# Reshaping a minibinder for hydroxyisourate hydrolase

The target is hydroxyisourate hydrolase from Pseudonocardia.

Target sequence: MPLTVEVVDLTHGRPASDVRVGLECSDGSVWTAVAAATTDESGRIDDWGGADGHDRDLRLVIDARRYFAAQGLLSSQADITIAVGPTSPWLVRHVPVLLAPFGYSTYTGLSS

Starting minibinder, 77 residues: SEEEREREKEYRRLMRFVAIALKALESPDEVEFGNGGENTEEKFERIKRSYNEAKEKLIELGVSEEEIERKAREMAQ

Predicted structure:
């Protein structure tokens, strides 16, 4: 089951398309970029080219600043990072992200 | 038609947004926040405002409020 990210834009009440998201993996000491993608017109990413293995220690790095800047809005400068630890291979990994210019929310979307 | 396809896309986009926002509002203990200086109450009020605005757009498309909430809960499972 692929890791699914779904980004919504709280400012405009819609999916957040064209959001750049990096996928990083840890080897226990450093985080290394292993994939990058952008959200589609439904605000989703579900294809990481195979980099999203269930047994990997992963994190998402979301470029919210670029997204809001393209709309002429002030936003925080910090990348958003969301940890996605190893899971059983049969679990659905779904990470919803609710973006606002100066903050974000997420909740656990795992299901069996 | 092109107009019908665009309307269906707008319906699907709004419904997915509403489902994600409603889940956060109804399961506040599961929500994690980060970035920004807003307190927890302000963050939930922002989500609620955006949720209500998106519902109003769906109503303008001809979807009843009862149907919106029913479908949103189904999609959030």
């Amino acid at each position: 089951m692929p890791l699914t990210v779904e980004v919504v834009d709280l400012t405009h009440g819609r999916p957040a398309s064209d959001v750049r998201v990096g996928l990083e993996c840890s080897d226990g000491s450093v985080w290394t970029a292993v994939a990058a993608a952008t959200t589609d017109e439904s605000g989703r990413i579900d294809d990481w080219g195979g980099a999203d293995g269930h047994d990997r220690d992963l994190r998402l790095v979301i470029d919210a600043r670029r997204y809001f800047a393209a709309q002429g809005l002030l936003s925080s400068q910090a990348d958003i990072t969301i940890a996605v630890g190893p899971t059983s291979p049969w679990l659905v990994r779904h990470v919803p992200v609710l973006l606002a210019p100066f903050g974000y929310s997420t909740y656990t979307g795992l299901s069996s | 038609s092109e107009e019908e396809r665009e309307r269906e896309k707008e319906y699907r986009r709004l419904m997915r947004f509403v489902a994600i926002a409603l889940k956060a509002l109804e399961s506040p203990d599961e929500v994690e926040f980060g970035n920004g200086g807003e307190n927890t109450e302000e963050k939930f009020e922002r989500i609620k405002r955006s949720y209500n605005e998106a519902k109003e757009k769906l109503i303008e498309l001809g979807v009843s409020e009862e149907e919106i909430e029913r479908k949103a809960r189904e999609m959030a499972q």

Every structure and binding outcome here is a computed prediction, not a laboratory measurement.

## 1. R13→S/I20→V/E30→M

In the binder's first helix, R13 rests on target P15 and I20 on target E6, V8, L98 and Y107, while loop residue E30 grazes target T106 to T108. Does R13→S/I20→V/E30→M disrupt association?

No, predicted association improves, and this variant becomes the incumbent, the design to beat. V20 keeps isoleucine's contacts, including a backbone hydrogen bond to target Y107, while S13 and M30 touch the target only lightly. The contacts don't explain the gain.

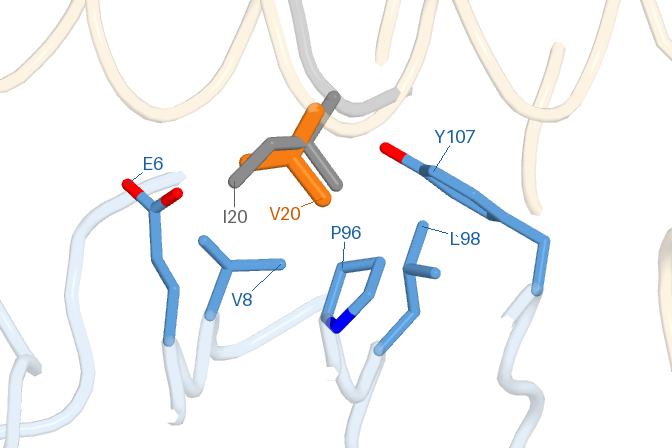
I20→V beside target E6, V8, L98 and Y107, with the old side chain gray, the new one orange and target residues blue. The close-ups each come from a single predicted structure, whose polar contacts are dashed; the text counts only contacts that most of the models share.

## 2. F17→Y/V31→F

Binder F17 lies against target V8, L10, G13 and R14, and strand residue V31 against target Y107. Does F17→Y/V31→F compromise binding relative to the incumbent?

Yes, predicted binding suffers badly, and the binder has no reliable placement. A hydroxyl may be awkward beside greasy V8 and L10, or the ring at 31 may crowd Y107.

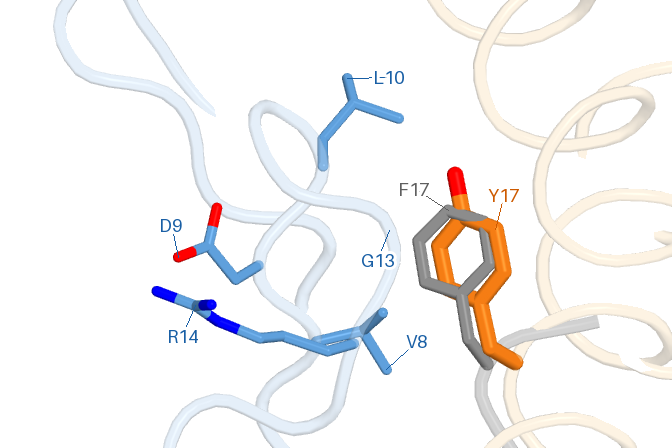
F17→Y with target V8, L10, G13 and R14.

## 3. F33→N/N35→G

F33, on the binder's strand, leans on target S105, and N35, in the following loop, on target Y104. What does F33→N/N35→G mean for binding?

Predicted binding is greatly enhanced, and both substitutions carry forward. N33 hydrogen-bonds to S105, while G35 only skims target F102 to Y104. The new bond may help, or glycine's flexibility may let the loop settle; the two effects can't be separated.

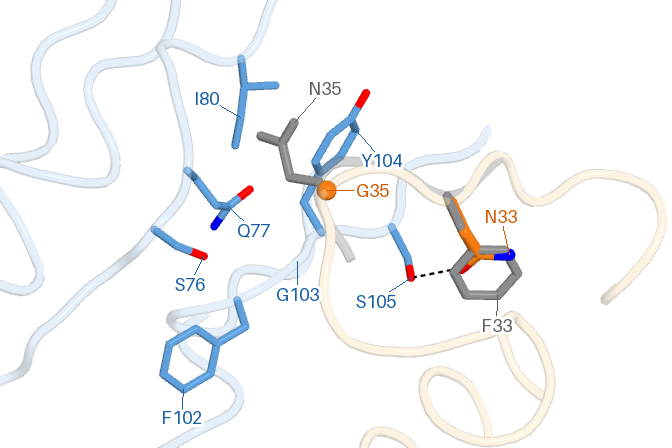
F33→N/N35→G with target F102, G103, Y104 and S105.

## 4. F17→S/E32→F

Binder F17 covers the target's V8 and L10 patch, and E32 pairs backbone to backbone with target T106. Is F17→S/E32→F a better binder, a worse one or equivalent?

It is predicted to be far worse, with no dependable bound arrangement. Serine may leave that patch poorly covered, though replacing the strand's glutamate with a large ring could equally be responsible.

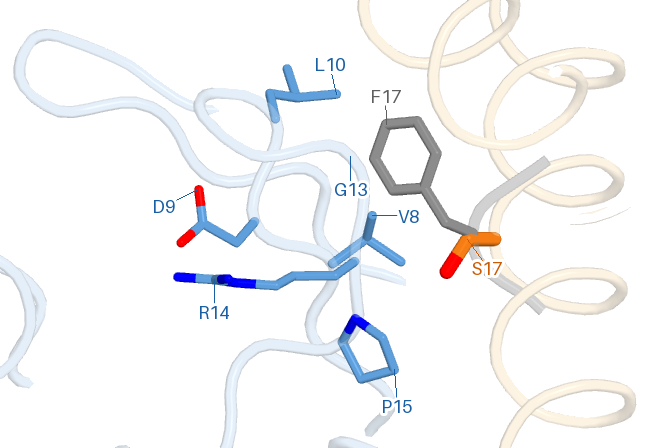
F17→S with target V8, L10, R14 and P15.

## 5. K9→F/V20→R/A24→M

Binder K9 has no lasting target contact, while V20 and A24 both sit against target L98 and Y107. Does K9→F/V20→R/A24→M disrupt association?

Yes, modelled association is severely disrupted, and no convincing complex forms. Long side chains, one of them charged, probably fit poorly where the helix approaches a hydrophobic surface so closely.

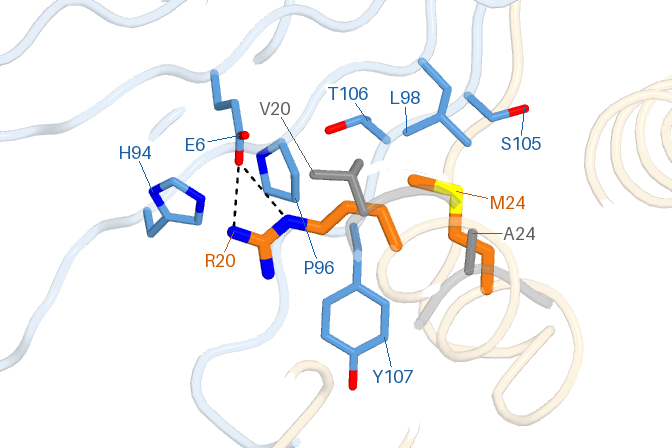
V20→R/A24→M with target E6, P96, L98 and Y107.

## 6. S13→R/F17→A/N33→F/K43→H

Binder S13 brushes target R14 and P15, F17 covers target V8 and L10, and N33 bonds to target S105. K43, in the second helix, just reaches target G103 and Y104. Does S13→R/F17→A/N33→F/K43→H compromise binding?

No, it is a predicted improvement, and all four substitutions enter the incumbent. R13 meets target P15 and S42 and forms a salt bridge with target E41. A17 rests only on R14, F33 returns to S105, and H43 lies against Y104 and S105, hydrogen-bonding to the serine's side chain and backbone. Binder G37 also gains a backbone bond with target F102.

The new polar contacts plausibly drive the gain, though none is isolated. In this combination, neither the ring at 17 nor the asparagine at 33 is essential.

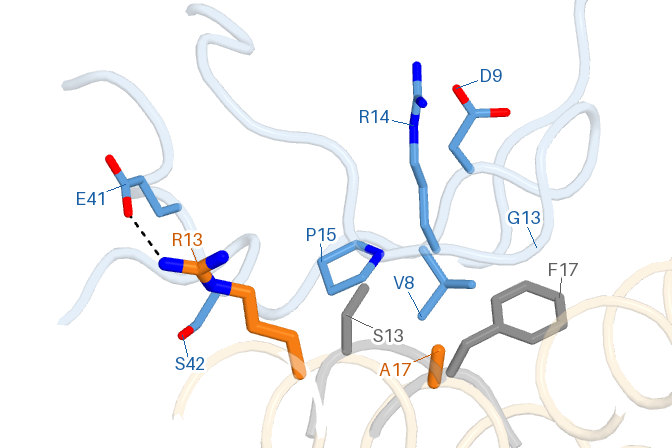
S13→R/F17→A with target V8, R14, P15, E41 and S42.

## 7. R46→W/S50→Y/A54→Y/K57→Q

Along the binder's second helix, R46 and S50 touch target L10, A54 grazes target G13, and K57 bonds to the backbone of target H12. How does R46→W/S50→Y/A54→Y/K57→Q affect binding?

Computed binding is sharply reduced, leaving the binder's position uncertain. Three large aromatics on one helical face may be more than this target loop can accommodate.

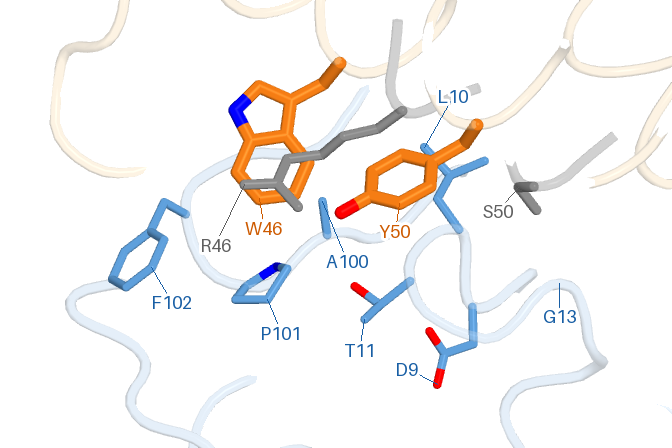
R46→W/S50→Y with target L10, T11, A100 and F102.

## 8. K23→A/A24→G/H43→Q

Binder K23 and A24 press against target Y107, and H43 engages target Y104 and S105. Is K23→A/A24→G/H43→Q better, worse or equivalent?

It is a much worse binder in the prediction. A23 still meets Y107, but G24 hardly does. Q43 keeps a hydrogen bond to S105 without histidine's packing or its bond to the backbone. These thinner contacts may explain the drop, along with glycine's tendency to loosen helices.

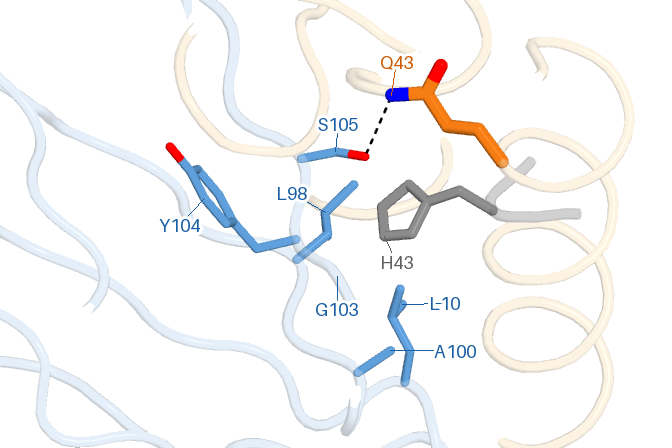
H43→Q with target G103, Y104 and S105.

## 9. M30→E/H43→D

Binder M30 skims target T106 to T108, while the H43 ring sits on target Y104 and S105. Does M30→E/H43→D disrupt association?

Yes, predicted association deteriorates greatly, with no trustworthy placement. The starting design docks with E30, so suspicion falls on aspartate, which is short and normally cannot donate a side-chain hydrogen bond.

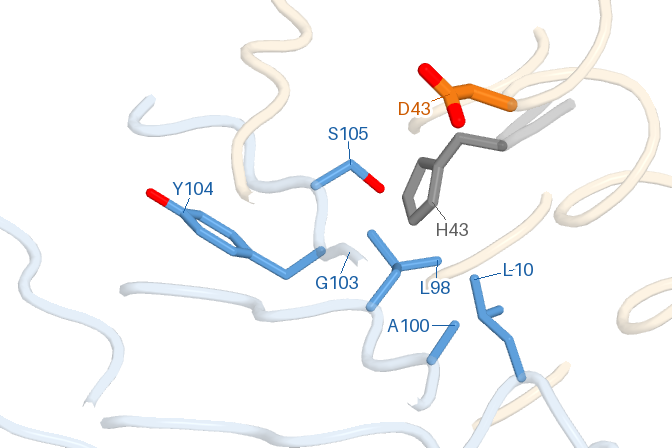
H43→D with target G103, Y104 and S105.

## 10. L14→N/E32→L

Binder L14 lightly touches target G13, and E32 makes its backbone bond with target T106. Does L14→N/E32→L compromise binding relative to the incumbent?

Yes, heavily, according to the prediction. N14 has no persistent contact, and L32 merely brushes target Y104 and S105. The T106 bond disappears, as do those from binder G34 and G37 to target Y104 and F102. This unzipping of the strand pairing is the likely cost, whichever substitution triggers it.

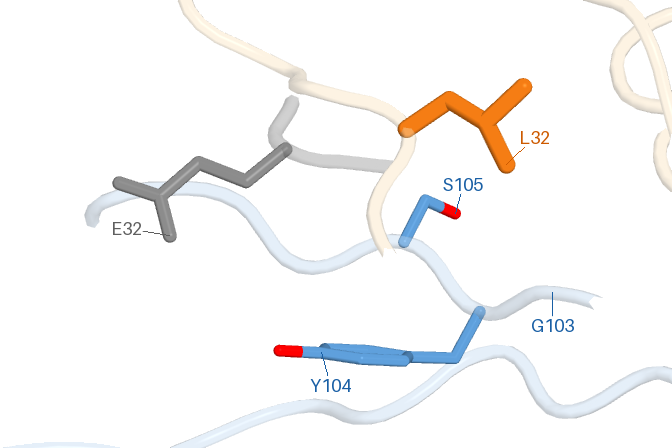
E32→L with target G103, Y104 and S105, the old binder laid onto the new pose.

## 11. A17→Q/V20→D/K23→Y/R46→V

Binder A17, K23 and R46 touch target R14, Y107 and L10 respectively, and V20 nestles among target E6, V8, L98 and Y107. What is the binding consequence of A17→Q/V20→D/K23→Y/R46→V?

Modelled binding falls steeply, and the binder shifts. Q17 and D20 now meet target H94, Y23 reaches target G109 and L110, and V46 lies on target V8, L10 and L98. Binder R13 loses its salt bridge. Aspartate plausibly drives the shift, since valine's site is largely hydrophobic and borders acidic E6.

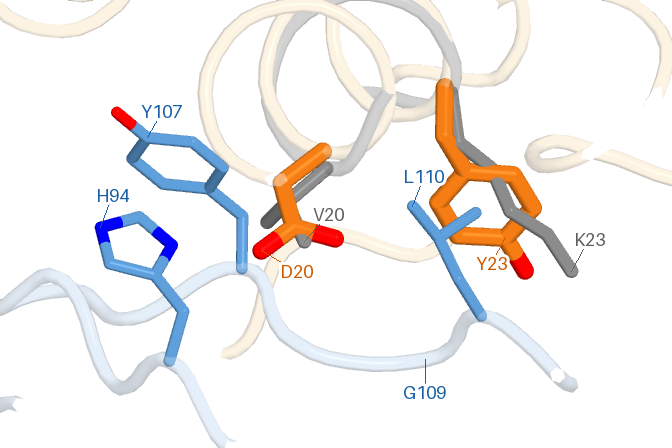
V20→D/K23→Y with target H94, Y107, G109 and L110, the old binder laid onto the new pose.

## 12. A24→N/I47→M/S50→A

Binder A24 contacts target Y107, while I47 and S50 both contact target L10. Is A24→N/I47→M/S50→A better, worse or about the same?

Its predicted binding is far worse, and no clear docking emerges. Asparagine may be too large and polar for alanine's spot, or the fit around L10 may be disturbed.

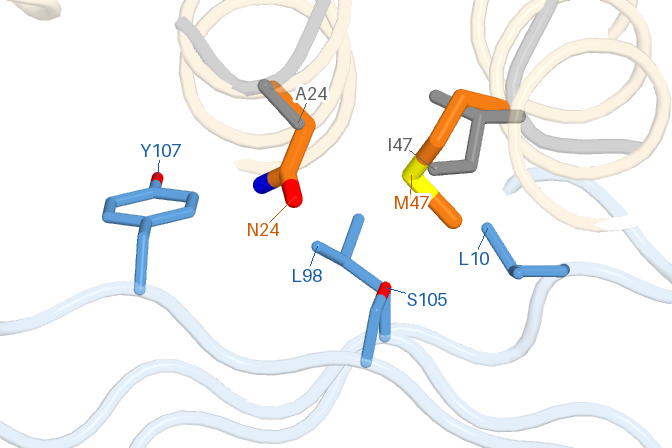
A24→N/I47→M with target L10, L98, S105 and Y107, the variant laid onto the earlier design's pose.

## 13. A21→D/K23→L/E32→I/E38→K

Binder A21 grazes target L98, K23 leans on target Y107, E32 pairs with target T106, and E38 rests on target F102 and G103. Does A21→D/K23→L/E32→I/E38→K disrupt association?

Yes, computed association is badly disrupted, and the binder cannot be placed reliably. A charge beside hydrophobic L98 is one plausible cause, and reversing the loop's charge at 38 is another.

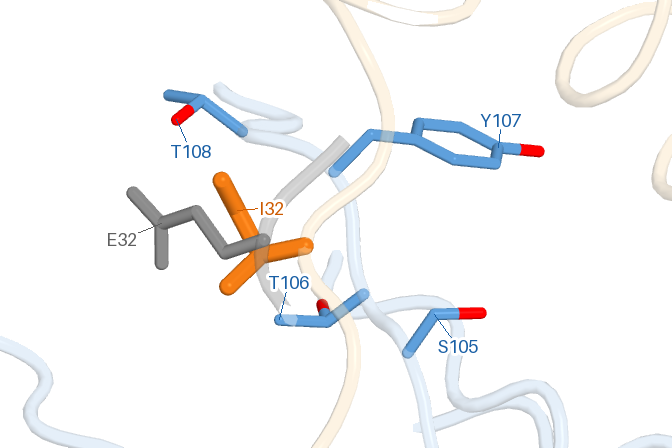
E32→I with target S105 to T108, the variant laid onto the earlier design's pose.

## 14. R16→F/E32→W/E53→D/K57→E

Binder R16 forms a salt bridge with target E6, close to the target's like-charged R44. E32 pairs with target T106, E53 skims target T11 to G13, and K57 bonds to the backbone of target H12. Does R16→F/E32→W/E53→D/K57→E compromise binding?

Yes, expected binding is much poorer, with no credible bound structure. Phenylalanine cannot keep the salt bridge, and glutamate cannot donate lysine's hydrogen bond. Either loss could contribute, as could tryptophan's bulk.

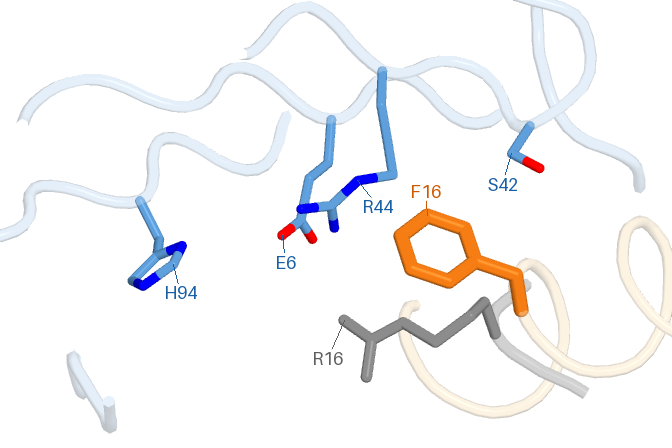
R16→F with target E6, S42, R44 and H94.

## 15. V31→D/E32→R/E38→D

Binder V31 brushes target S105 to Y107, E32 pairs with target T106, and E38 lies on target F102 and G103. What does V31→D/E32→R/E38→D do to binding?

Predicted binding is greatly reduced. Yet D31 and R32 both make backbone bonds with T106, and D38 makes one with F102, so the contacts offer little explanation. Aspartate's low preference for strands may play a part.

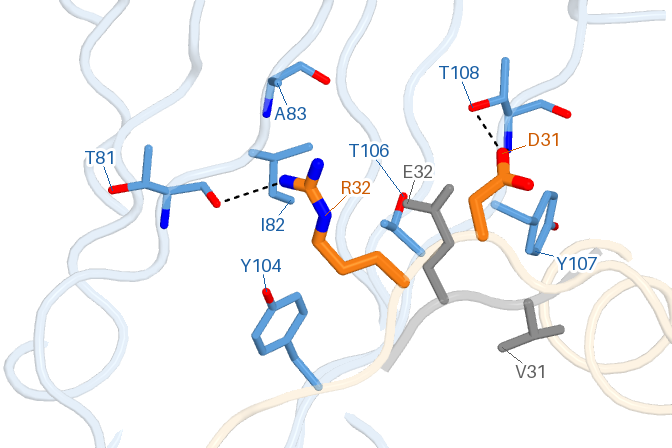
V31→D/E32→R with target Y104, T106, Y107 and T108.

## 16. R16→G/A21→M/K23→H/A24→R

Binder R16 pairs with target E6, A21 just reaches target L98, and K23 and A24 rest on target Y107. Is R16→G/A21→M/K23→H/A24→R better, worse or equivalent?

It is predicted to be worse, so the incumbent stays. M21 reaches target V8, L10 and L98, H23 keeps Y107, and R24 lies across L98 and Y107 while bonding to target S105. The lost salt bridge and a helix-loosening glycine may outweigh these additions.

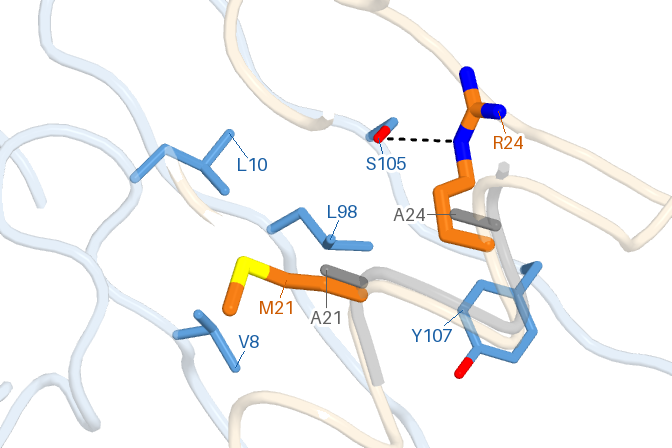
A21→M/A24→R with target V8, L10, L98, S105 and Y107.

## The best design and what the target wants

Variant 6 is the overall best, with far better predicted binding than the start. Its net substitutions are F17→A/I20→V/E30→M/N35→G/K43→H.

Final sequence: SEEEREREKEYRRLMRAVAVALKALESPDMVEFGGGGENTEEHFERIKRSYNEAKEKLIELGVSEEEIERKAREMAQ

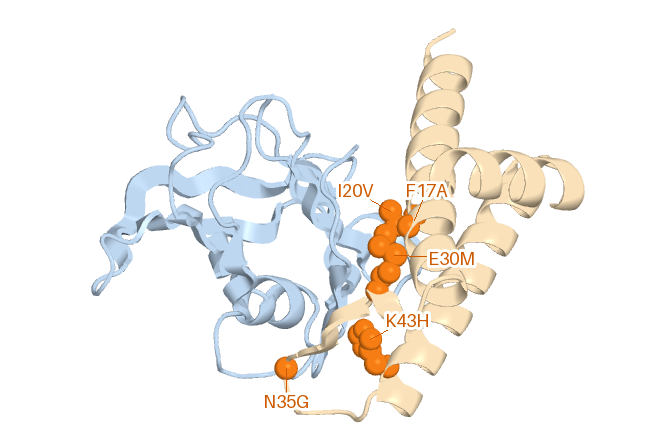
The final complex, with the target pale blue, the binder pale orange and side chains that differ from the start as orange spheres.

The predictions favor a binder whose strand and loop pair with the target's backbone, through binder E32, G34 and G37 to target T106, Y104 and F102. Beside that pairing, they favor flexible glycine at 35 and histidine at 43, which can both pack and hydrogen-bond at target S105. Every variant replacing E32 loses, although its bond uses the backbone and it is never changed alone.

On the first helix, they favor compact nonpolar residues: V20 against target V8, L98 and Y107, A24 against Y107, and A17 against target R14. Binder R13 and R16 supply positive charges for target E41 and E6. On the second helix, R46, I47 and S50 gather around target L10, and K57 donates a hydrogen bond to the backbone of target H12.

Because substitutions always come in groups, the warnings are inferences. The predictions argue against charge at binder position 20, aspartate at 21, 31 or 43, glycine in the first helix, and clustered aromatics on the second helix's contact face.